Student: How does an antibody grip a largely helical surface where positively charged side chains sit among hydrophobic ones? That is the problem posed by this GIY-YIG domain-containing protein from Clostridiaceae.

Target: MDKKLSRKEMIAQYKEAKLDMGVYRIKNVKTGKYLLGSTTDIKNIYNKFEFGAQTSTPGVFPRKLAADITEYGFDNFSIEVLELLDVKPEMTKSEIDEELKLLEDIWRDKLGKGNEY

Starting antibody Fv: VH: EVQLQESGPSLVKPSQTLSLTCSVTGDSIFYVEWSWIRKFPGNKLEYMGYIDEGGSTHYHPSLKSRISITRDTSKNQHYLQLSSVTTEDTATYYCANYLGEYWGEGTLVTVSA VL: DIVLTQSPATLSVTPGDSVSLSCRASQSVDSYLHWYQQKSHESPRLLIKYAKTLASGIPSRFSGSGSGTDFTLSINSVETEDFGMYFCQQSYTDSDTFGGGTKLEIK

The predicted pose of the binder on its target:
Amino acid sequence: MDKKLSRKEMIAQYKEAKLDMGVYRIKNVKTGKYLLGSTTDIKNIYNKFEFGAQTSTPGVFPRKLAADITEYGFDNFSIEVLELLDVKPEMTKSEIDEELKLLEDIWRDKLGKGNEY
Amino acid sequence: EVQLQESGPSLVKPSQTLSLTCSVTGDSIFYVEWSWIRKFPGNKLEYMGYIDEGGSTHYHPSLKSRISITRDTSKNQHYLQLSSVTTEDTATYYCANYLGEYWGEGTLVTVSA
Amino acid sequence: DIVLTQSPATLSVTPGDSVSLSCRASQSVDSYLHWYQQKSHESPRLLIKYAKTLASGIPSRFSGSGSGTDFTLSINSVETEDFGMYFCQQSYTDSDTFGGGTKLEIK
């Protein structure tokens, strides 16, 4: 039998989850090349990276990044949160996905394409 | 730990559609690219295709008109459909992740009248 | 698509011998060339990724070399557990392909 959360506790958990959405990059600190992405769950990106490093499985990442991780090792990569999405209460899942893609494209233009995987 | 298991019929008649399921368990939430590979009698491997992180599919050119790879991320399952089979499609079918760090046990499918 | 040609088709050796298996690509695959072992009645097993990097849990008697079109898998002092099929695979294009395989068998 689970204890119920208070309304304030449920709202706090909801807001915390929404603050974890945004645009990130996984950067090779030796070369400056990076994978740019967006996600509804930034914590999952960190967890995925830690899992790959602990198990020596670069194949959890897209092919171009996996190749470079295999060459340089996980220790030479960093995860950077570039911008958090300001999620508004009225946004649907579809609108959130659309805003994340737009924000990612804005960052892609800002950073230039020369070092992107 | 990740585990993969193929399932589906072991016997399919010519001209029918071969349908297989790959069920993935363990730490599979982190893997995003899944492949289908088959081994013919005579120990020849063919990479049939894969589905990438974004859901786009990539197929061997010789199979492109007959193959479909799909997924259901809520069930941690990936699916192979191969239409219009002939006896030449008799093979052991495997699912695997990118780089082949994990493979299923394989399932033999015989195409016979 | 990219054709991978493995040679020899069969290699008969005595345990303790050192061997080299060849994989030649019809066009450059850079370093996107991987090696797998498959023993009778088993699933394939990744040995070498990206031409030269040993996969997790693979003994150091295995090594890979090459880039572009010519690749080699080397086994230093073959053990009885090493007999079976060996395949190369390229992932340079979105149309991945396997080589025809080399069978390593006991003399």
């Amino acid at each position: 039998m689970d204890k119920k959360l208070s309304r304030k506790e449920m709202i706090a958990q909801y807001k915390e989850a929404k603050l974890d959405m945004g645009v990130y990059r996984i950067k090779n600190v030796k070369t400056g090349k990076y994978l740019l992405g967006s996600t509804t769950d930034i914590k999952n990106i960190y967890n995925k990276f830690e899992f790959g490093a602990q198990t020596s499985t670069p194949g959890v990442f897209p092919r171009k990044l996996a190749a470079d991780i295999t060459e340089y090792g996980f220790d030479n990569f960093s995860i950077e949160v570039l911008e958090l999405l300001d999620v508004k209460p009225e946004m649907t899942k579809s609108e959130i996905d659309e805003e994340l893609k737009l924000l990612e494209d804005i960052w892609r233009d800002k950073l230039g394409k020369g070092n992107e995987y | 730990e990740v585990q993969l298991q193929e399932s589906g019929p072991s016997l399919v008649k010519p001209s029918q559609t071969l349908s297989l399921t790959c069920s993935v368990t363990g730490d599979s939430i982190f893997y995003v690219e899944w492949s289908w590979i088959r081994k013919f009698p005579g120990n020849k491997l063919e990479y049939m295709g894969y589905i990438d992180e974004g859901g786009s599919t990539h197929y061997h050119p010789s199979l492109k008109s007959r193959i479909s790879i799909t997924r259901d991320t809520s069930k941690n399952q990936h699916y192979l459909q191969l239409s219009s089979v002939t006896t030449e499609d008799t093979a052991t079918y495997y699912c695997a992740n990118y780089l082949g760090e994990y493979w299923g046990e394989g399932t033999l499918v015989t195409v016979s009248a | 698509d990219i054709v991978l040609t493995q040679s020899p088709a069969t290699l008969s050796v005595t345990p303790g011998d050192s061997v080299s298996l060849s994989c030649r690509a019809s066009q450059s695959v850079d370093s996107y060339l991987h090696w797998y072992q498959q023993k009778s009645h088993e699933s394939p097993r990744l040995l070498i990724k990206y031409a030269k990097t040993l996969a997790s849990g693979i003994p150091s008697r295995f090594s890979g070399s090459g880039s572009g079109t010519d690749f080699t898998l080397s086994i230093n002092s073959v053990e009885t557990e090493d007999f079976g099929m060996y395949f190369c695979q390229q992932s340079y294009t979105d149309s991945d392909t396997f080589g025809g395989g080399t069978k390593l068998e006991i003399k």

Tutor: We can take it one mutation at a time, numbering each chain sequentially. All structures and outcomes here come from a computational model, so they are plausible but untested.

Student: The first candidate is light-chain D96Y, replacing an aspartate that forms a salt bridge with target R63. What happens?

Tutor: It brings a large predicted gain and becomes the working design. The tyrosine packs against R63, as does light-chain Y32, while heavy-chain E33 loses its own salt bridge there. Heavy-chain Y31 trades contact with target V60 for a backbone hydrogen bond to target K48, and heavy-chain E53 meets target P62. Aromatic rings may suit this arginine, though the wider rearrangement could also contribute.

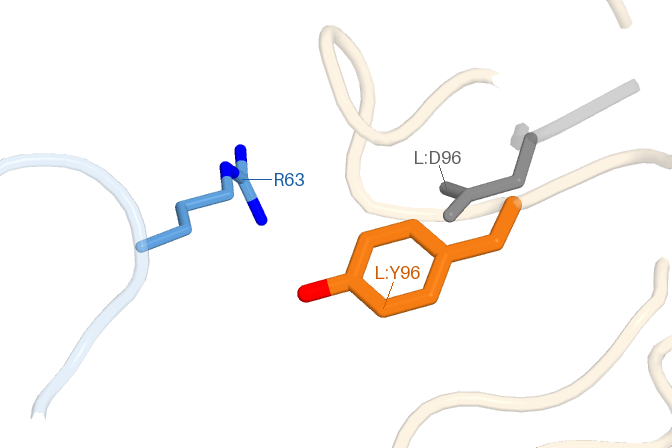
Light-chain D96Y beside target R63, with the old side chain gray, the new one orange and target residues blue. These views use one predicted model apiece and draw its polar contacts as dashes; the discussion ignores those that don't recur across predictions.

Student: Heavy-chain Y50 now hydrogen-bonds to target R63. What about Y50R?

Tutor: Predicted affinity decreases sharply, and the model finds no reliable pose. Placing one arginine beside another probably causes repulsion.

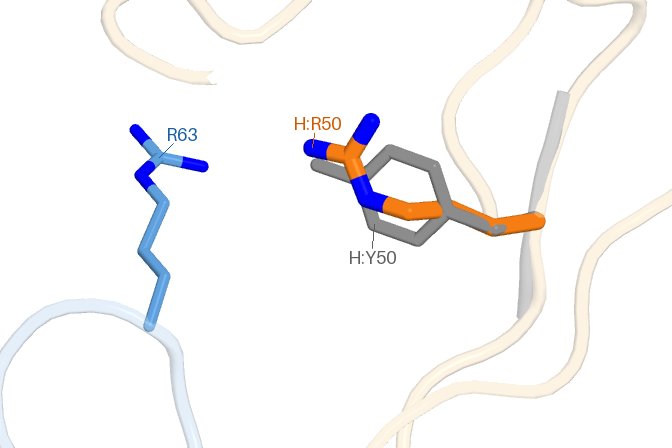
Heavy-chain Y50R near target R63, overlaid on the earlier pose.

Student: And heavy-chain L99K, where the leucine rests against target G59?

Tutor: That is a large predicted loss, with no convincing placement of the antibody. Glycine lets a neighbor lie close to the backbone, where lysine's charge may be poorly solvated.

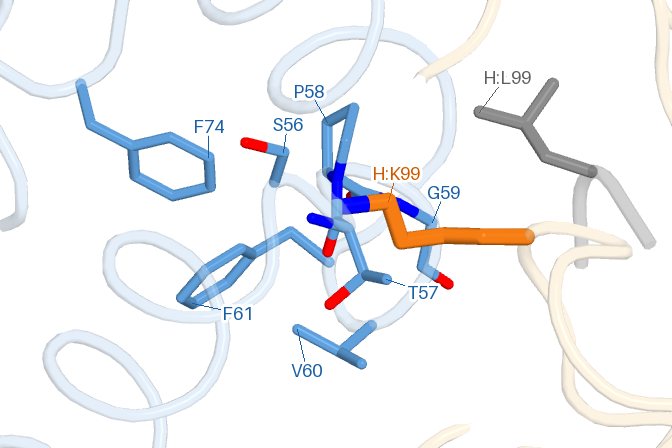
Heavy-chain L99K on the earlier pose, near target P58, G59 and V60.

Student: Light-chain T93 only grazes target R63. How does T93I fare?

Tutor: Predicted affinity is essentially unchanged, so threonine stays. Isoleucine makes the same marginal contact, apparently too little for its hydrophobicity to matter.

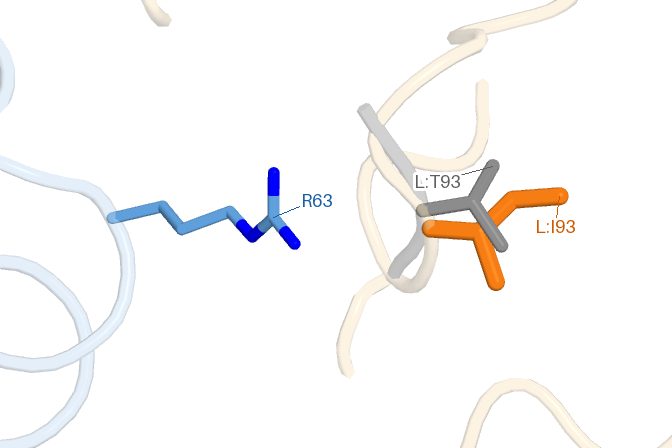
Light-chain T93I with target R63.

Student: Heavy-chain Y31N changes the residue whose backbone hydrogen-bonds to target K48. What follows?

Tutor: Predicted affinity increases, and N31 joins the working design. The backbone bond persists, while heavy-chain S28 takes over from heavy-chain D27 against target F51. A smaller residue may let the loop settle differently, but the contacts offer no clear explanation.

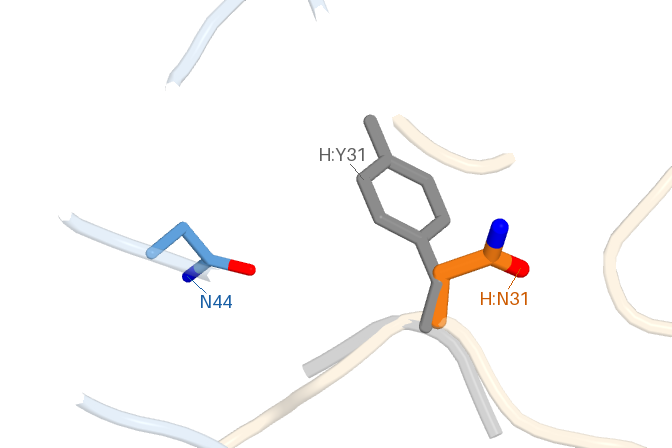
Heavy-chain Y31N near target N44.

Student: What if that asparagine, with its backbone bond to target K48, is changed through heavy-chain N31D?

Tutor: The predicted loss is large. The backbone bond survives, but heavy-chain Y50 loses its hydrogen bond to target R63. Aspartate is nearly the same shape as asparagine, so charge is the likely culprit. It gains no salt bridge to K48 that might offset a cost.

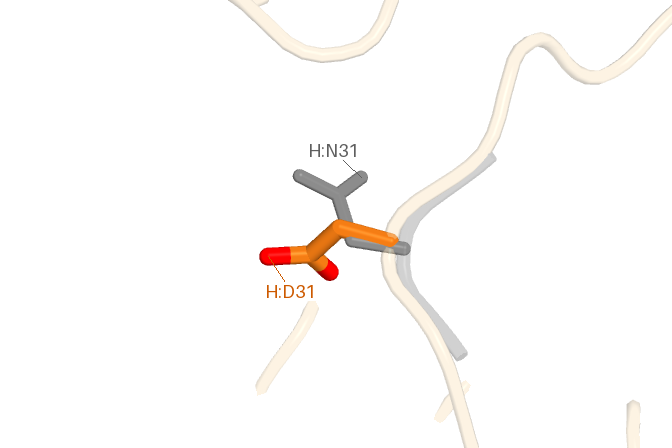
Heavy-chain N31D, with no target residue close enough to draw.

Student: Heavy-chain Y98 packs against target G59 and R63. What does Y98D do?

Tutor: Predicted affinity falls steeply, and no dependable pose emerges. Despite the nearby arginine, a short carboxylate probably cannot replace the ring's broad surface and may be costly to bury.

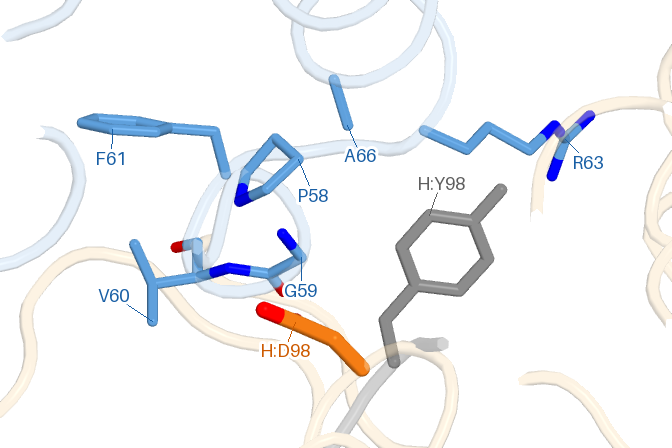
Heavy-chain Y98D laid onto the earlier pose, near target G59, R63 and A66.

Student: Next is light-chain S91Q. The serine makes a backbone hydrogen bond to target R63.

Tutor: This gives a predicted loss. That bond remains, and new ones run from heavy-chain Y98 to the backbone of target F61 and R63, and from light-chain Y96 to R63. Heavy-chain Y50 loses its bond to R63, however. The longer side chain may disturb the fit around the arginine, and extra hydrogen bonds do not guarantee a better interface.

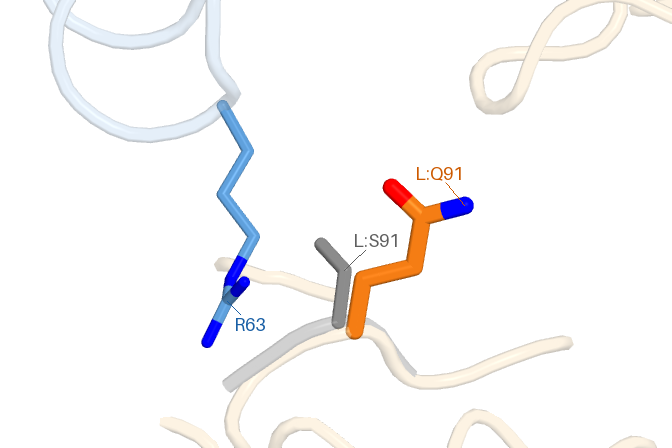
Light-chain S91Q beside target R63.

Student: Back at the tyrosine lying against target G59 and R63, what about heavy-chain Y98A?

Tutor: Predicted affinity decreases, though less than with aspartate. Alanine keeps no stable contact with the target. This suggests that the ring's packing matters, and that a negative charge adds a further penalty.

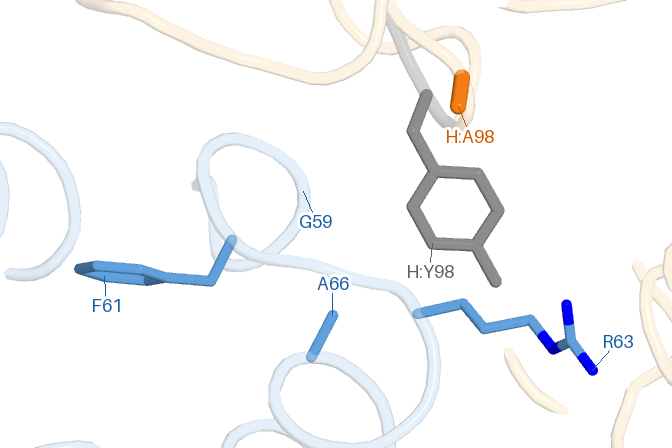
Heavy-chain Y98A with target G59, F61, R63 and A66.

Student: Heavy-chain L99K comes up again, now alongside N31, with the leucine touching target P58 and G59. What is the result?

Tutor: Once more there is a large predicted loss and no trustworthy pose. In both backgrounds, this patch seems to prefer a nonpolar partner to a charged one.

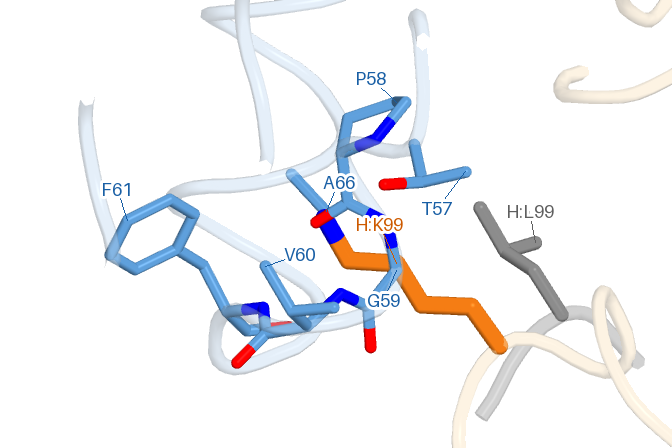
Heavy-chain L99K superimposed on the earlier pose, near target P58, G59 and V60.

Student: Heavy-chain S28 sits against target F51. How about S28F?

Tutor: It yields a predicted gain and enters the working design. Phenylalanine contacts both F51 and target V60, and heavy-chain D27 returns to F51. The ring likely covers hydrophobic surface that serine is too small to reach.

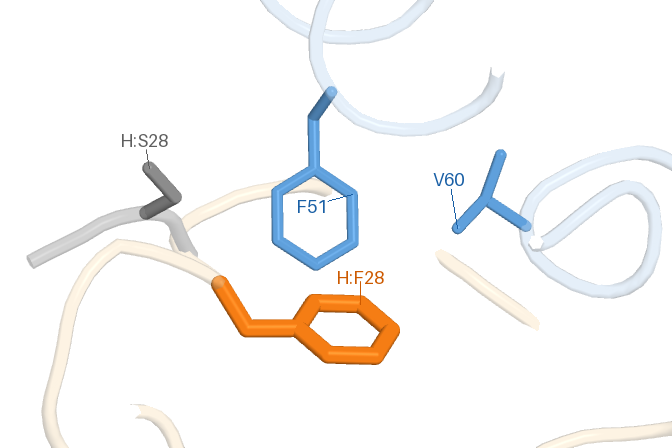
Heavy-chain S28F with target F51 and V60.

Student: What does light-chain T93H make of threonine's glancing contact with target R63?

Tutor: There is no appreciable predicted change, and threonine is retained. Histidine, like isoleucine, only brushes R63, so this position appears peripheral.

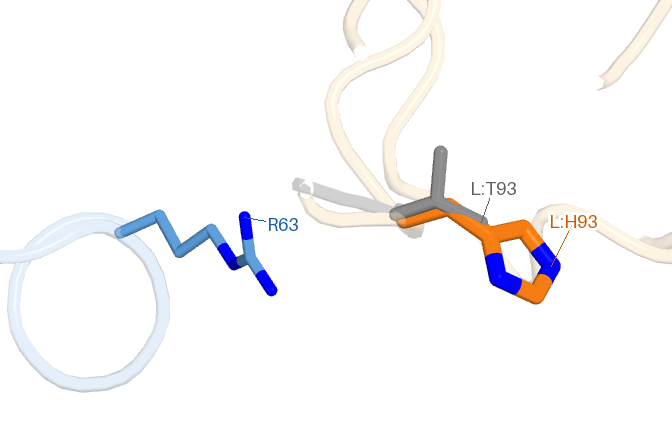
Light-chain T93H near target R63.

Student: And heavy-chain V32I, where valine packs against target V60?

Tutor: Predicted affinity holds about level, so valine remains. Isoleucine still touches V60. Heavy-chain N97 gains a hydrogen bond to the backbone of target G59 and heavy-chain L99 contacts target P58, while heavy-chain D27 leaves target F51. These shifts may simply balance out.

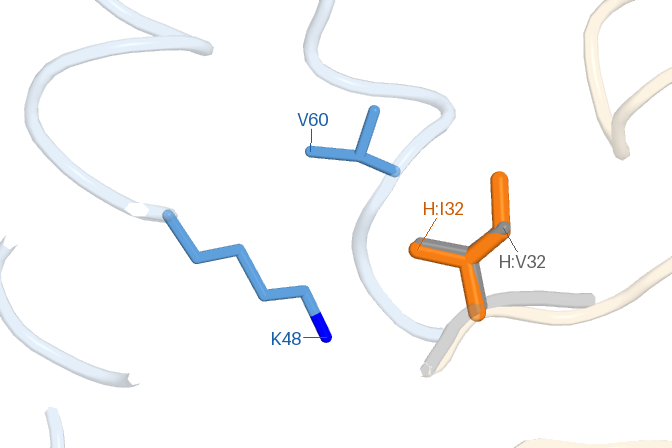
Heavy-chain V32I with target K48 and V60.

Student: Heavy-chain Y98 now touches target G59, R63 and A66. What happens with Y98W?

Tutor: A large predicted loss results. Tryptophan keeps those contacts, adds target P62, and hydrogen-bonds to the backbone of target G59 and F61. Elsewhere on the heavy chain, F30 gains target V60 and E33 gains P62, but D27, F28 and F30 lose target F51, V60 and N47, respectively. The bulkier ring may shift the neighboring loop's grip. Of the residues tried here, tyrosine seems to fit best.

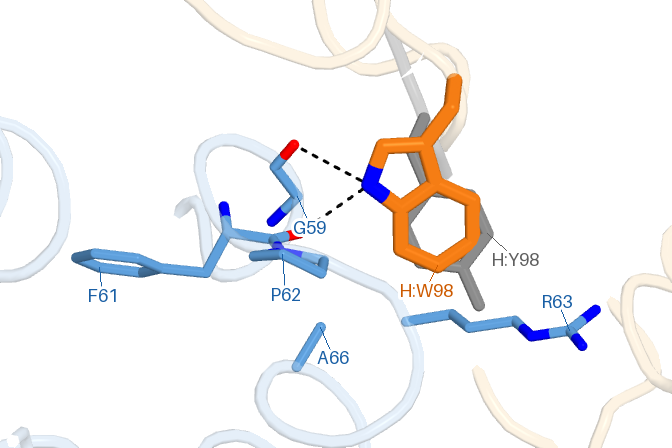
Heavy-chain Y98W among target G59, F61, P62, R63 and A66.

Student: Light-chain Y96G removes a ring that lies against target R63. What is the effect?

Tutor: Predicted affinity decreases. Glycine makes no lasting target contact, light-chain Y32 leaves R63, and heavy-chain Y98 leaves target G59. Heavy-chain E33 regains its salt bridge to R63, heavy-chain Y47 hydrogen-bonds to it, and heavy-chain Y50 switches from hydrogen bonding to packing. Those contacts apparently cannot compensate, which suggests that the ring itself contributes.

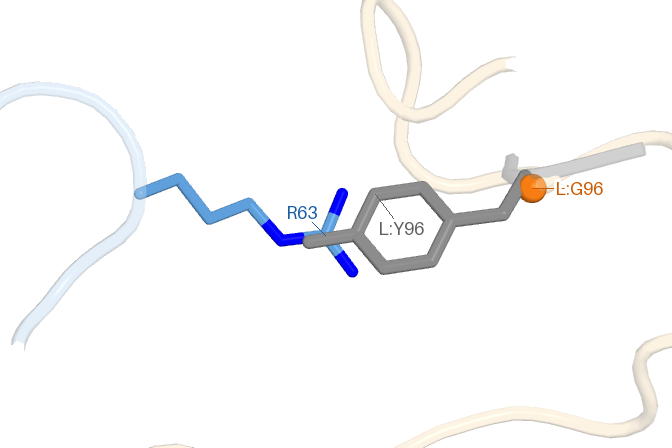
Light-chain Y96G beside target R63.

Student: Light-chain Y50 packs against target A66, A67 and T70 and hydrogen-bonds to the backbone of target R63 and A67. What about Y50K?

Tutor: Predicted affinity decreases greatly. Lysine still touches A67 and T70 and forms a salt bridge with target E71, but the A66 contact and both backbone bonds disappear. Heavy-chain Y50 and light-chain Y32 also lose their contacts with R63. An ion pair is probably a poor trade for a ring that both covers the helix and bonds to it.

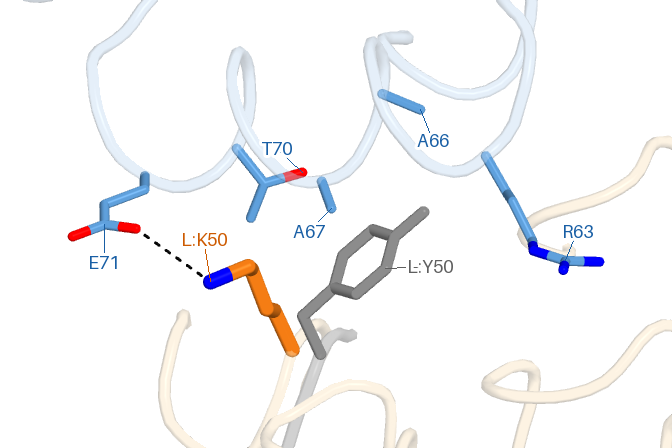
Light-chain Y50K with target R63, A66, A67, T70 and E71.

Student: Which design comes out best overall?

Tutor: The one carrying light-chain D96Y with heavy-chain Y31N and S28F. It shows a large predicted gain over the start, and its interface is modelled with confidence.

Final sequence: VH: EVQLQESGPSLVKPSQTLSLTCSVTGDFIFNVEWSWIRKFPGNKLEYMGYIDEGGSTHYHPSLKSRISITRDTSKNQHYLQLSSVTTEDTATYYCANYLGEYWGEGTLVTVSA VL: DIVLTQSPATLSVTPGDSVSLSCRASQSVDSYLHWYQQKSHESPRLLIKYAKTLASGIPSRFSGSGSGTDFTLSINSVETEDFGMYFCQQSYTDSYTFGGGTKLEIK

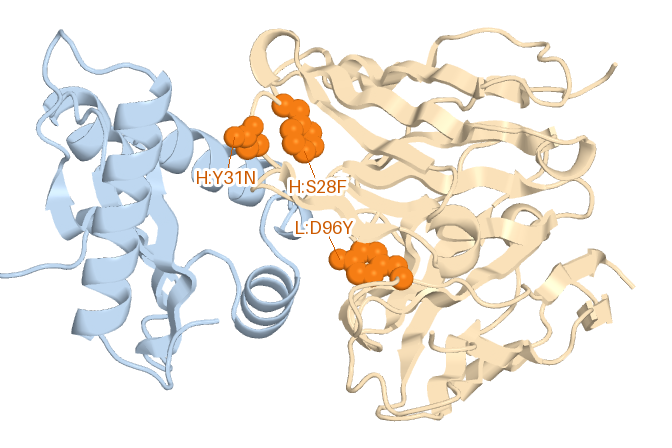
The final complex, with the target pale blue, the binder pale orange and side chains that differ from the start as orange spheres.

Student: So what does this target want from a binder?

Tutor: The predictions favor surrounding target R63 with tyrosines: light-chain Y32 and Y96 and heavy-chain Y98 for packing, and heavy-chain Y50 for a hydrogen bond. Light-chain D94 supplies a salt bridge, and a small residue at light-chain 91 appears to preserve the fit.

On one flank, the modelled interface sets heavy-chain F28 and F30 against target F51, with F28 and heavy-chain V32 covering target V60. Neutral asparagine is preferred at heavy-chain 31, and nonpolar heavy-chain L99 suits target G59. On the other flank, light-chain Y50 serves the helix around target A67. Light-chain 93 tolerates both substitutions tried.

The predictions argue against positive charge at heavy-chain 50 or 99 or light-chain 50, aspartate at heavy-chain 31 or 98, and stripping the ring from light-chain 96. At heavy-chain 98, they favor tyrosine over both smaller and larger replacements.